Nanobody edits against a YdhG-like protein

The target was a YdhG-like domain-containing protein from Chitinophagaceae, possibly a single domain of it. The site spanned several strands, their flanking loops and a nearby helix.

Target sequence: MPSAMKSATNNVLDYIESLPQWSKEICCELRRITLAADASIAEEWKWGPHYSSQGMVCGYGAFQKHVKLTFFNGSAMKDPKGLFNHCVDNEFSRSIKYTDISEIDAKTLTTYIKESIAANKKGFKRVVTDKTVDVPEDLQKALKANKKATAYFDGLTYGYKKEYIEHVTTAKQEKTRLDRIAKIVDLCAEEKTLNHKYKK

Starting nanobody: QVQLAESGGGLVQPGGSLRLSCSASGGMYDIDQLGWYRQAPGKQRELVASINMMLPGYTNYADSVKGRFTISRDNVEKRVYLEMNNLKPEDTAVYYCNAAEGGQSYWGQGTQVTVSS

Predicted complex (target, then binder):
């Protein structure tokens, strides 16, 4: 009788075999370390190699110039060696990029995998909620004073609203915050995004 | 902060063609998947086409667009394209560029495509 683990493992092995040599070597080593870290780990195929133990743990895949290892509960991990790449807006996941097999420290990575499993045992969940934004009251008041700006801002998707809001909330000084609010109102009245000039 | 910008939408007659473009800026260097979704009034947003950014770079298409639409990517310019041929009235929708990373999605503003006889 075929098993789900045997089928997923065949997909992982076929994937790794299909890779260029440099990334094949990295993926082989990541697979070895991951499977060795804890007997509870299940190997899965979810658009690439994935591993779980009481929840999602990690997955990896090769890109043109790097192999990316992602911890799907990375936000709950301490990352004592500072290995997680600078990530943009991911709420839960953290990643490590490898360009050469020598960058893999098996002892450190084993520790990270065990920490990921421990987080799942403690009840970590990727809570998927409707994405809404809490608009700061000072920004909201400034937008309301300009009907064109309000109309544009209210029609933005979550990601664009969040970008404007974070531009305001990350200001350390009140003068900077007020200047950023004024700029946002002007940009919204002109139907422009915060980074419109950097699209080229 | 990820920003996606769509262009190329418009009004076209049935049987016509359009090419959508999506540019990405900000911290997009770790994207797992790029794609196009669409949403008609009163309907749920649905996948149209996607590229898995992992090698070998699988593409996936909704059954309703197979053979008519082609997704492609320009690695140098960091753009994704959707070539839409033999357009039908049921293709009328707002088309959204999508990027996914670590199970989290990022969306563009959308571009309207209207197919009207």

All structures and binding outcomes here were computed predictions, not measurements. Numbering ran sequentially along each chain, without an antibody scheme. At the start, the binder's CDR1 formed salt bridges with target Lys68 and Lys97, CDR2 lay against target Tyr15 and Phe63, and CDR3 reached target Asn90, Ser93 and Arg126. Every edit was made on the binder.

Trial 1. Leu55Val/Pro56Arg/Gly102Asp changed CDR2 and CDR3. Leu55 had rested on target Pro20, Ala62 and Phe63, Pro56 had grazed Tyr15, and Gly102's backbone had hydrogen-bonded to Ser93 and Arg126. In this variant, the binder's predicted hold was weaker. It docked differently, with Val55 and Arg56 near target Gly155 and Asp102 paired with Lys68. CDR2 had left its patch, but no single edit could be blamed.

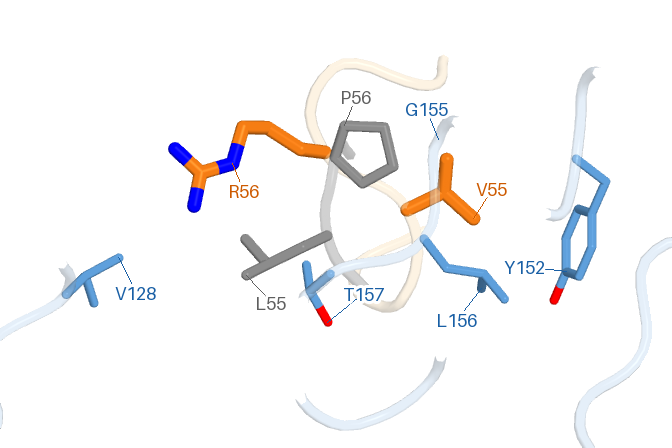
Leu55Val/Pro56Arg overlaid near target Tyr152, Gly155 and Leu156, with old side chains gray, new ones orange and target residues blue. Each close-up shows one of several predicted models, with close polar atoms joined by dashes; only those that persist from model to model count as bonds in the text.

Trial 2. Gly103Phe replaced a CDR3 glycine that had only brushed target Arg126. Had it gone ahead, the running best would have been much the better predicted binder. No reliable pose emerged, so contacts could not explain the loss.

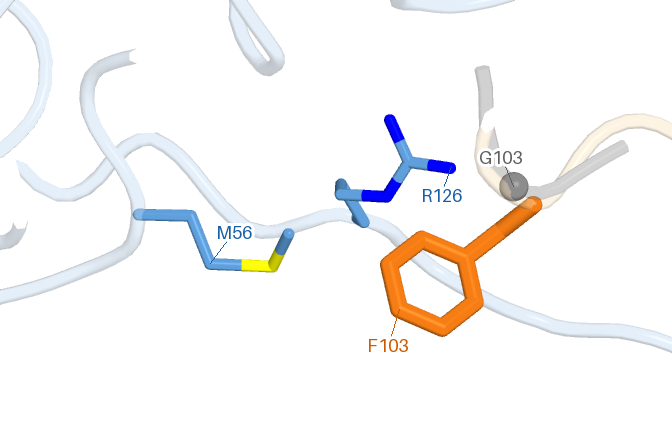
Gly103Phe superposed on the earlier pose, beside target Met56 and Arg126.

Trial 3. Pro56Arg replaced the CDR2 proline at the edge of target Tyr15. With it, the models suggested, the binder might well bind more avidly. Arg56 lay against target Tyr15 and Ser18, and binder Asp30 gained a hydrogen bond to His66. The longer side chain probably covered helix surface that proline could not reach. This became the running best.

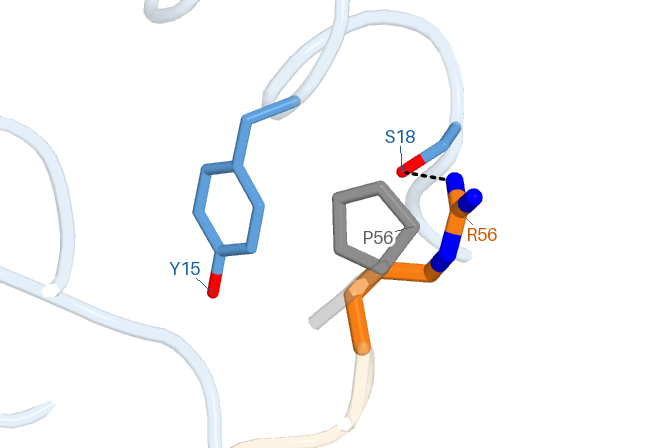
Pro56Arg beside target Tyr15 and Ser18.

Trial 4. Met54Tyr changed a CDR2 residue nestled against target Tyr15, Gly61 and Phe63. The variant was predicted to bind far worse, and could not be placed with confidence. A rigid ring may have been harder to accommodate than flexible methionine in this background.

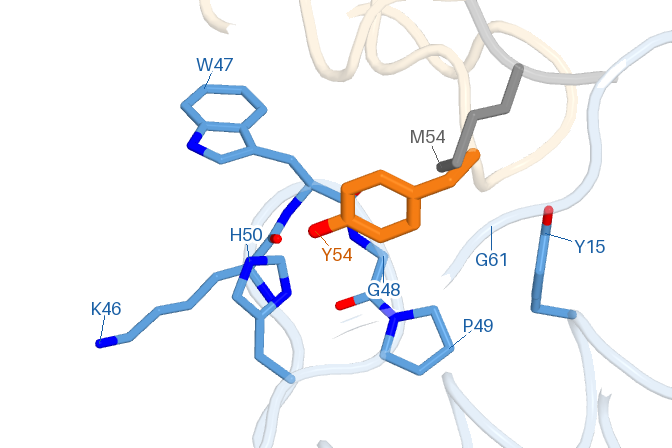
Met54Tyr superposed on the earlier pose, near target Tyr15, Trp47 and Gly61.

Trial 5. Gly103Phe was tried with Arg56 present, where the glycine's backbone had hydrogen-bonded to target Arg126. With the edit in place, predicted binding fell. Phe103 reached target Trp47, Met56 and Phe72, but the pose shifted. Binder Asp30, Glu101 and Gly102 lost polar links to target His66, Lys68 and Asn90, respectively, which apparently outweighed the new hydrophobic packing.

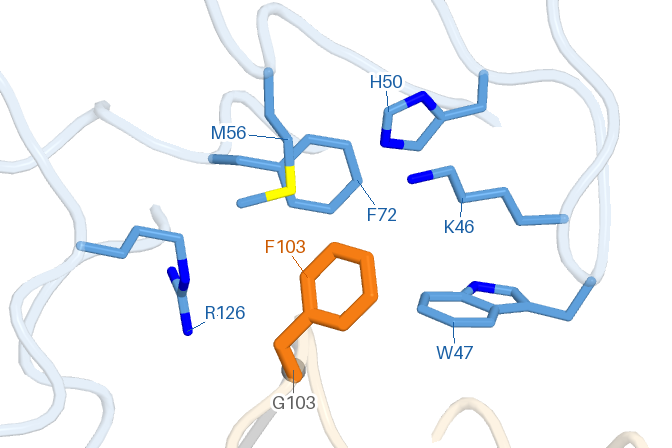
Gly103Phe overlaid near target Trp47, Met56, Phe72 and Arg126.

Trial 6. Tyr29Val/Leu55Phe/Gly102Arg altered every CDR. Tyr29 had touched target Cys87, Leu55 had lain on Pro20 and Ala62 to Gln64, and Gly102 had bonded to Asn90, Ser93 and Arg126. The variant's modelled hold was far weaker, with no dependable pose. Arginine near target Lys68 might have been repelled, though the edits were not separated.

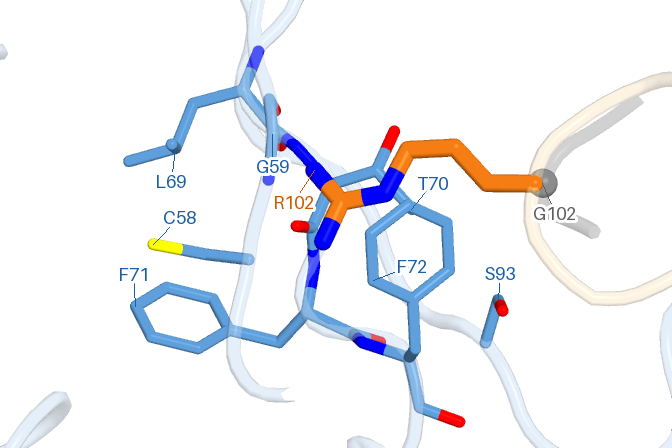
Gly102Arg superposed on the earlier pose, near target Thr70, Phe72 and Ser93.

Trial 7. Met53Gly removed a CDR2 side chain that had just skimmed target Phe63. Had it been adopted, the running best was expected to remain by far the better binder. Gly53 still skimmed Phe63, but the pose moved and binder Glu101 lost a hydrogen bond to target Asn90. These changes hardly explained so large a drop; glycine may have loosened the loop.

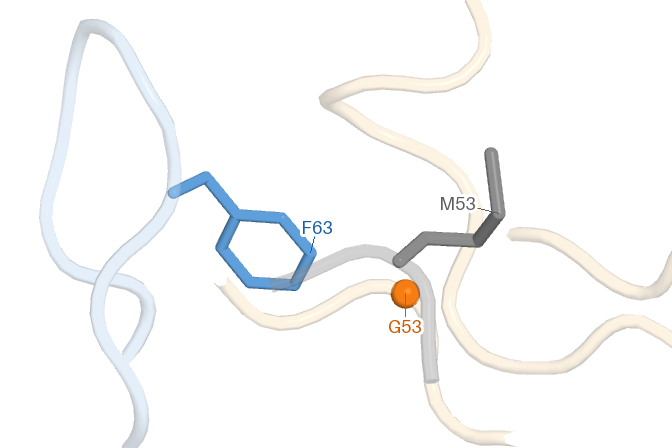
Met53Gly beside target Phe63.

Trial 8. Met54Tyr/Ala100Ile/Gly103Phe enlarged residues in CDR2 and CDR3. Met54 had touched target Tyr15, Gly61 and Phe63, Ala100 had no lasting contact, and Gly103 had bonded to Arg126. Together, the edits were predicted to make binding more avid. In a shifted pose, all three met target Trp47, as did binder Asn52. Tyr54 kept methionine's partners, added target Tyr60 and hydrogen-bonded to Trp47. Phe103 also covered target His50, Met56, Thr70 and Phe72, retaining the backbone bond to Arg126. Tyr54 and Phe103 had each hurt alone, so the gain probably came from packing jointly around the tryptophan, although Ile100 was never tested separately. All three were carried forward.

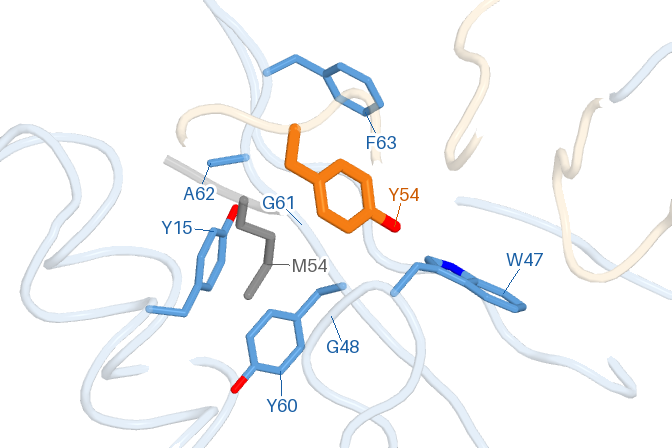
Met54Tyr among target Tyr15, Trp47, Tyr60, Gly61 and Phe63.

Trial 9. Gly102Pro changed the CDR3 residue whose backbone had bonded to target Asn90 and Ser93. The variant was computed to bind much worse and gave no trustworthy pose. Proline lacks an amide hydrogen and restricts the backbone, either of which could have disrupted those bonds.

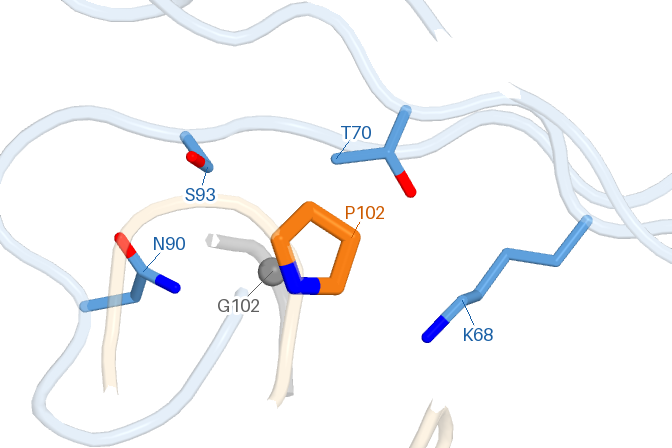
Gly102Pro superposed on the earlier pose, near target Lys68, Thr70, Asn90 and Ser93.

Trial 10. Leu55Phe/Arg56Pro/Phe103Leu came next. Leu55 had fitted against target Leu19, Pro20 and Ala62 to Gln64, Arg56 against Ser18, and Phe103 against the patch around Trp47 and Phe72. With these edits in place, predicted binding fell sharply. In a different pose, Phe55 kept only target Leu19 and the backbone bond to Ala62, Pro56 lost steady contact, and Leu103 gave up His50, Thr70 and Arg126. Thinner packing in both loops was the likely cause.

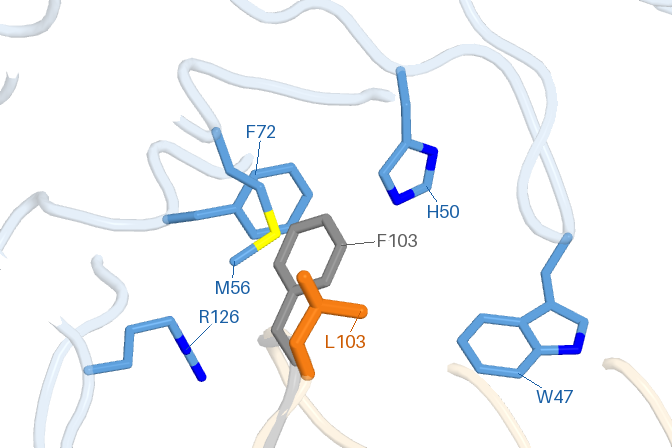
Phe103Leu overlaid near target Trp47, His50, Met56, Phe72 and Arg126.

Trial 11. Tyr54Phe/Leu55Phe/Phe103Gly changed the two aromatics on target Trp47 and the leucine beside Pro20 and Phe63. The binder's expected hold was much weaker. The pose changed: Phe54 packed only on target Gly61 and Phe63, Phe55 only on Pro20, and Gly103 kept just its Arg126 bond. Uncovering Trp47 plausibly contributed, but the value of the tyrosine hydroxyl was not isolated.

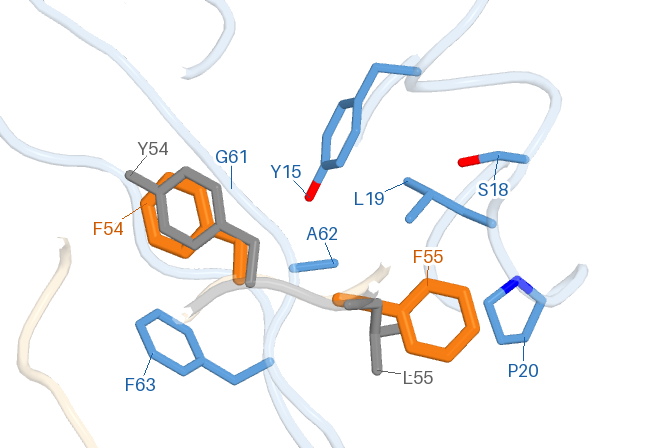
Tyr54Phe/Leu55Phe overlaid near target Tyr15, Pro20, Gly61 and Phe63.

Trial 12. Gly102Ala added a methyl group where the backbone had bonded to target Asn90 and Ser93. Had it gone ahead, the running best would have been roughly matched in predicted binding. Ala102 kept the Ser93 bond, while it and binder Glu101 lost backbone bonds to Asn90 as the pose shifted. A small side chain seemed tolerable, but Gly102 was retained.

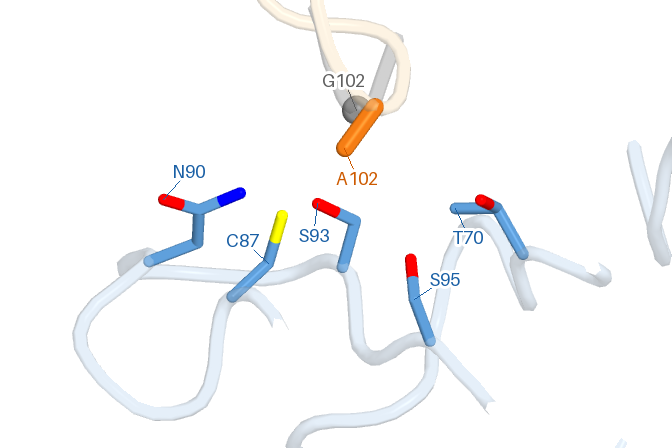
Gly102Ala overlaid near target Thr70, Asn90, Ser93 and Ser95.

Trial 13. Leu55Val/Tyr58Ile/Gly102Asp again spanned two loops. Leu55 had packed around target Pro20 and Phe63, Tyr58 on Tyr15 and Trp45, and Gly102 had bonded to Asn90 and Ser93. By the prediction, this binder might well bind far less avidly. It docked differently, with Asp102 bridging to target Lys68 and Lys97 but Val55 and Ile58 holding no steady contact. The salt bridges apparently could not offset the lost CDR2 packing.

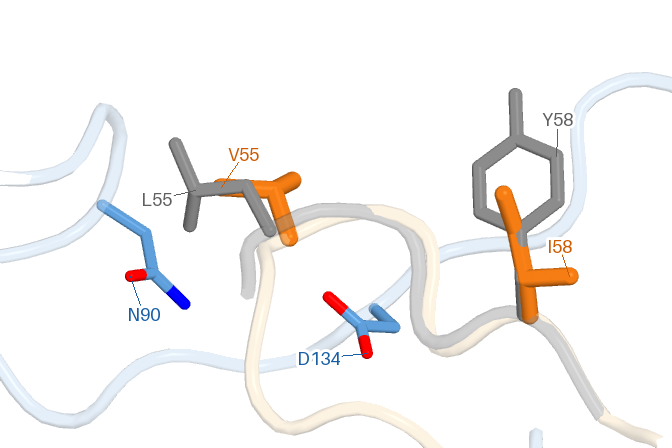
Leu55Val/Tyr58Ile overlaid near target Asn90 and Asp134.

Trial 14. Gly102Asp was tried alone, at the glycine bonded to target Asn90 and Ser93. The variant was predicted to bind better. Asp102 kept both backbone bonds and added a salt bridge to target Lys68 and a hydrogen bond to Thr70, although binder Glu101 lost its backbone bond to Asn90 in the shifted pose. A short acid seemed to suit this positively charged spot, suggesting that the accompanying CDR2 edits had caused the losses in trials 1 and 13. Asp102 was carried forward.

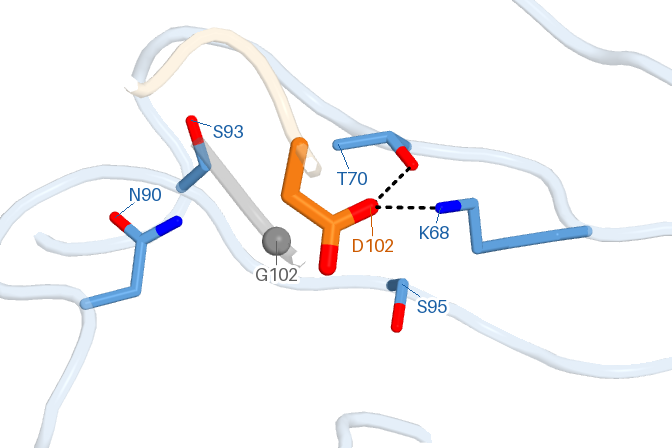
Gly102Asp among target Lys68, Thr70, Asn90, Ser93 and Ser95.

Trial 15. Asp102Ser replaced the acid that had engaged target Lys68 and Thr70. With serine in place, modelled binding fell. The pose shifted, and Ser102 hydrogen-bonded to target Lys68, Ser95 and Ser93 but lost Thr70, Asn90 and the salt bridge. Binder Arg56 gained a bond to the backbone of target Ser18. Neutral hydrogen bonds probably could not replace the charge pairing.

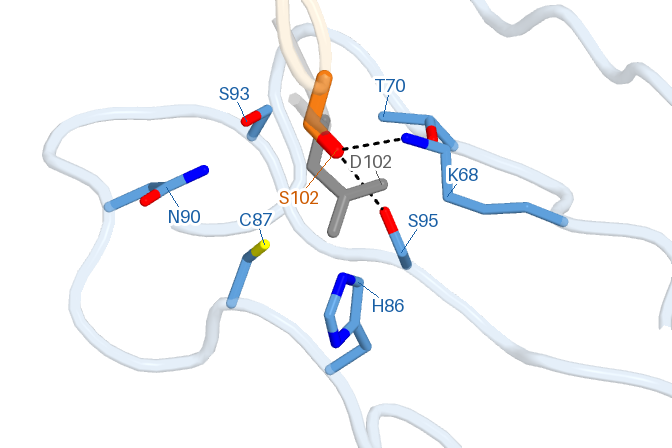
Asp102Ser near target Lys68, Thr70, Ser93 and Ser95.

The best design overall came from trial 14 and carried Met54Tyr/Pro56Arg/Ala100Ile/Gly102Asp/Gly103Phe. It was predicted to bind far better than the start, with a confidently modelled interface.

Final sequence: QVQLAESGGGLVQPGGSLRLSCSASGGMYDIDQLGWYRQAPGKQRELVASINMYLRGYTNYADSVKGRFTISRDNVEKRVYLEMNNLKPEDTAVYYCNAIEDFQSYWGQGTQVTVSS

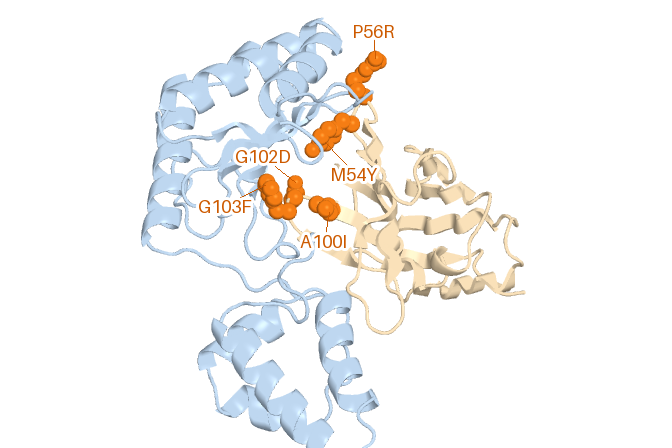
The final complex, with the target pale blue, the binder pale orange and side chains differing from the start as orange spheres.

The predictions favored surrounding target Trp47 with large hydrophobic side chains, introduced together: binder Tyr54, Ile100 and Phe103, the last also reaching target Met56 and Phe72. They favored a short acid at binder position 102, joining Asp30 and Asp32 at target Lys68. In CDR2, they favored keeping Leu55 against target Pro20 and Phe63, with its backbone bonded to Ala62, and placing long Arg56 and aromatic Tyr58 along target Tyr15.

They disfavored glycine at binder position 53, proline at 102, serine in place of Asp102, and either Tyr54 or Phe103 added alone. Every variant with valine or phenylalanine at 55, or arginine at 102, also had weaker predicted binding, though those edits were only seen alongside others.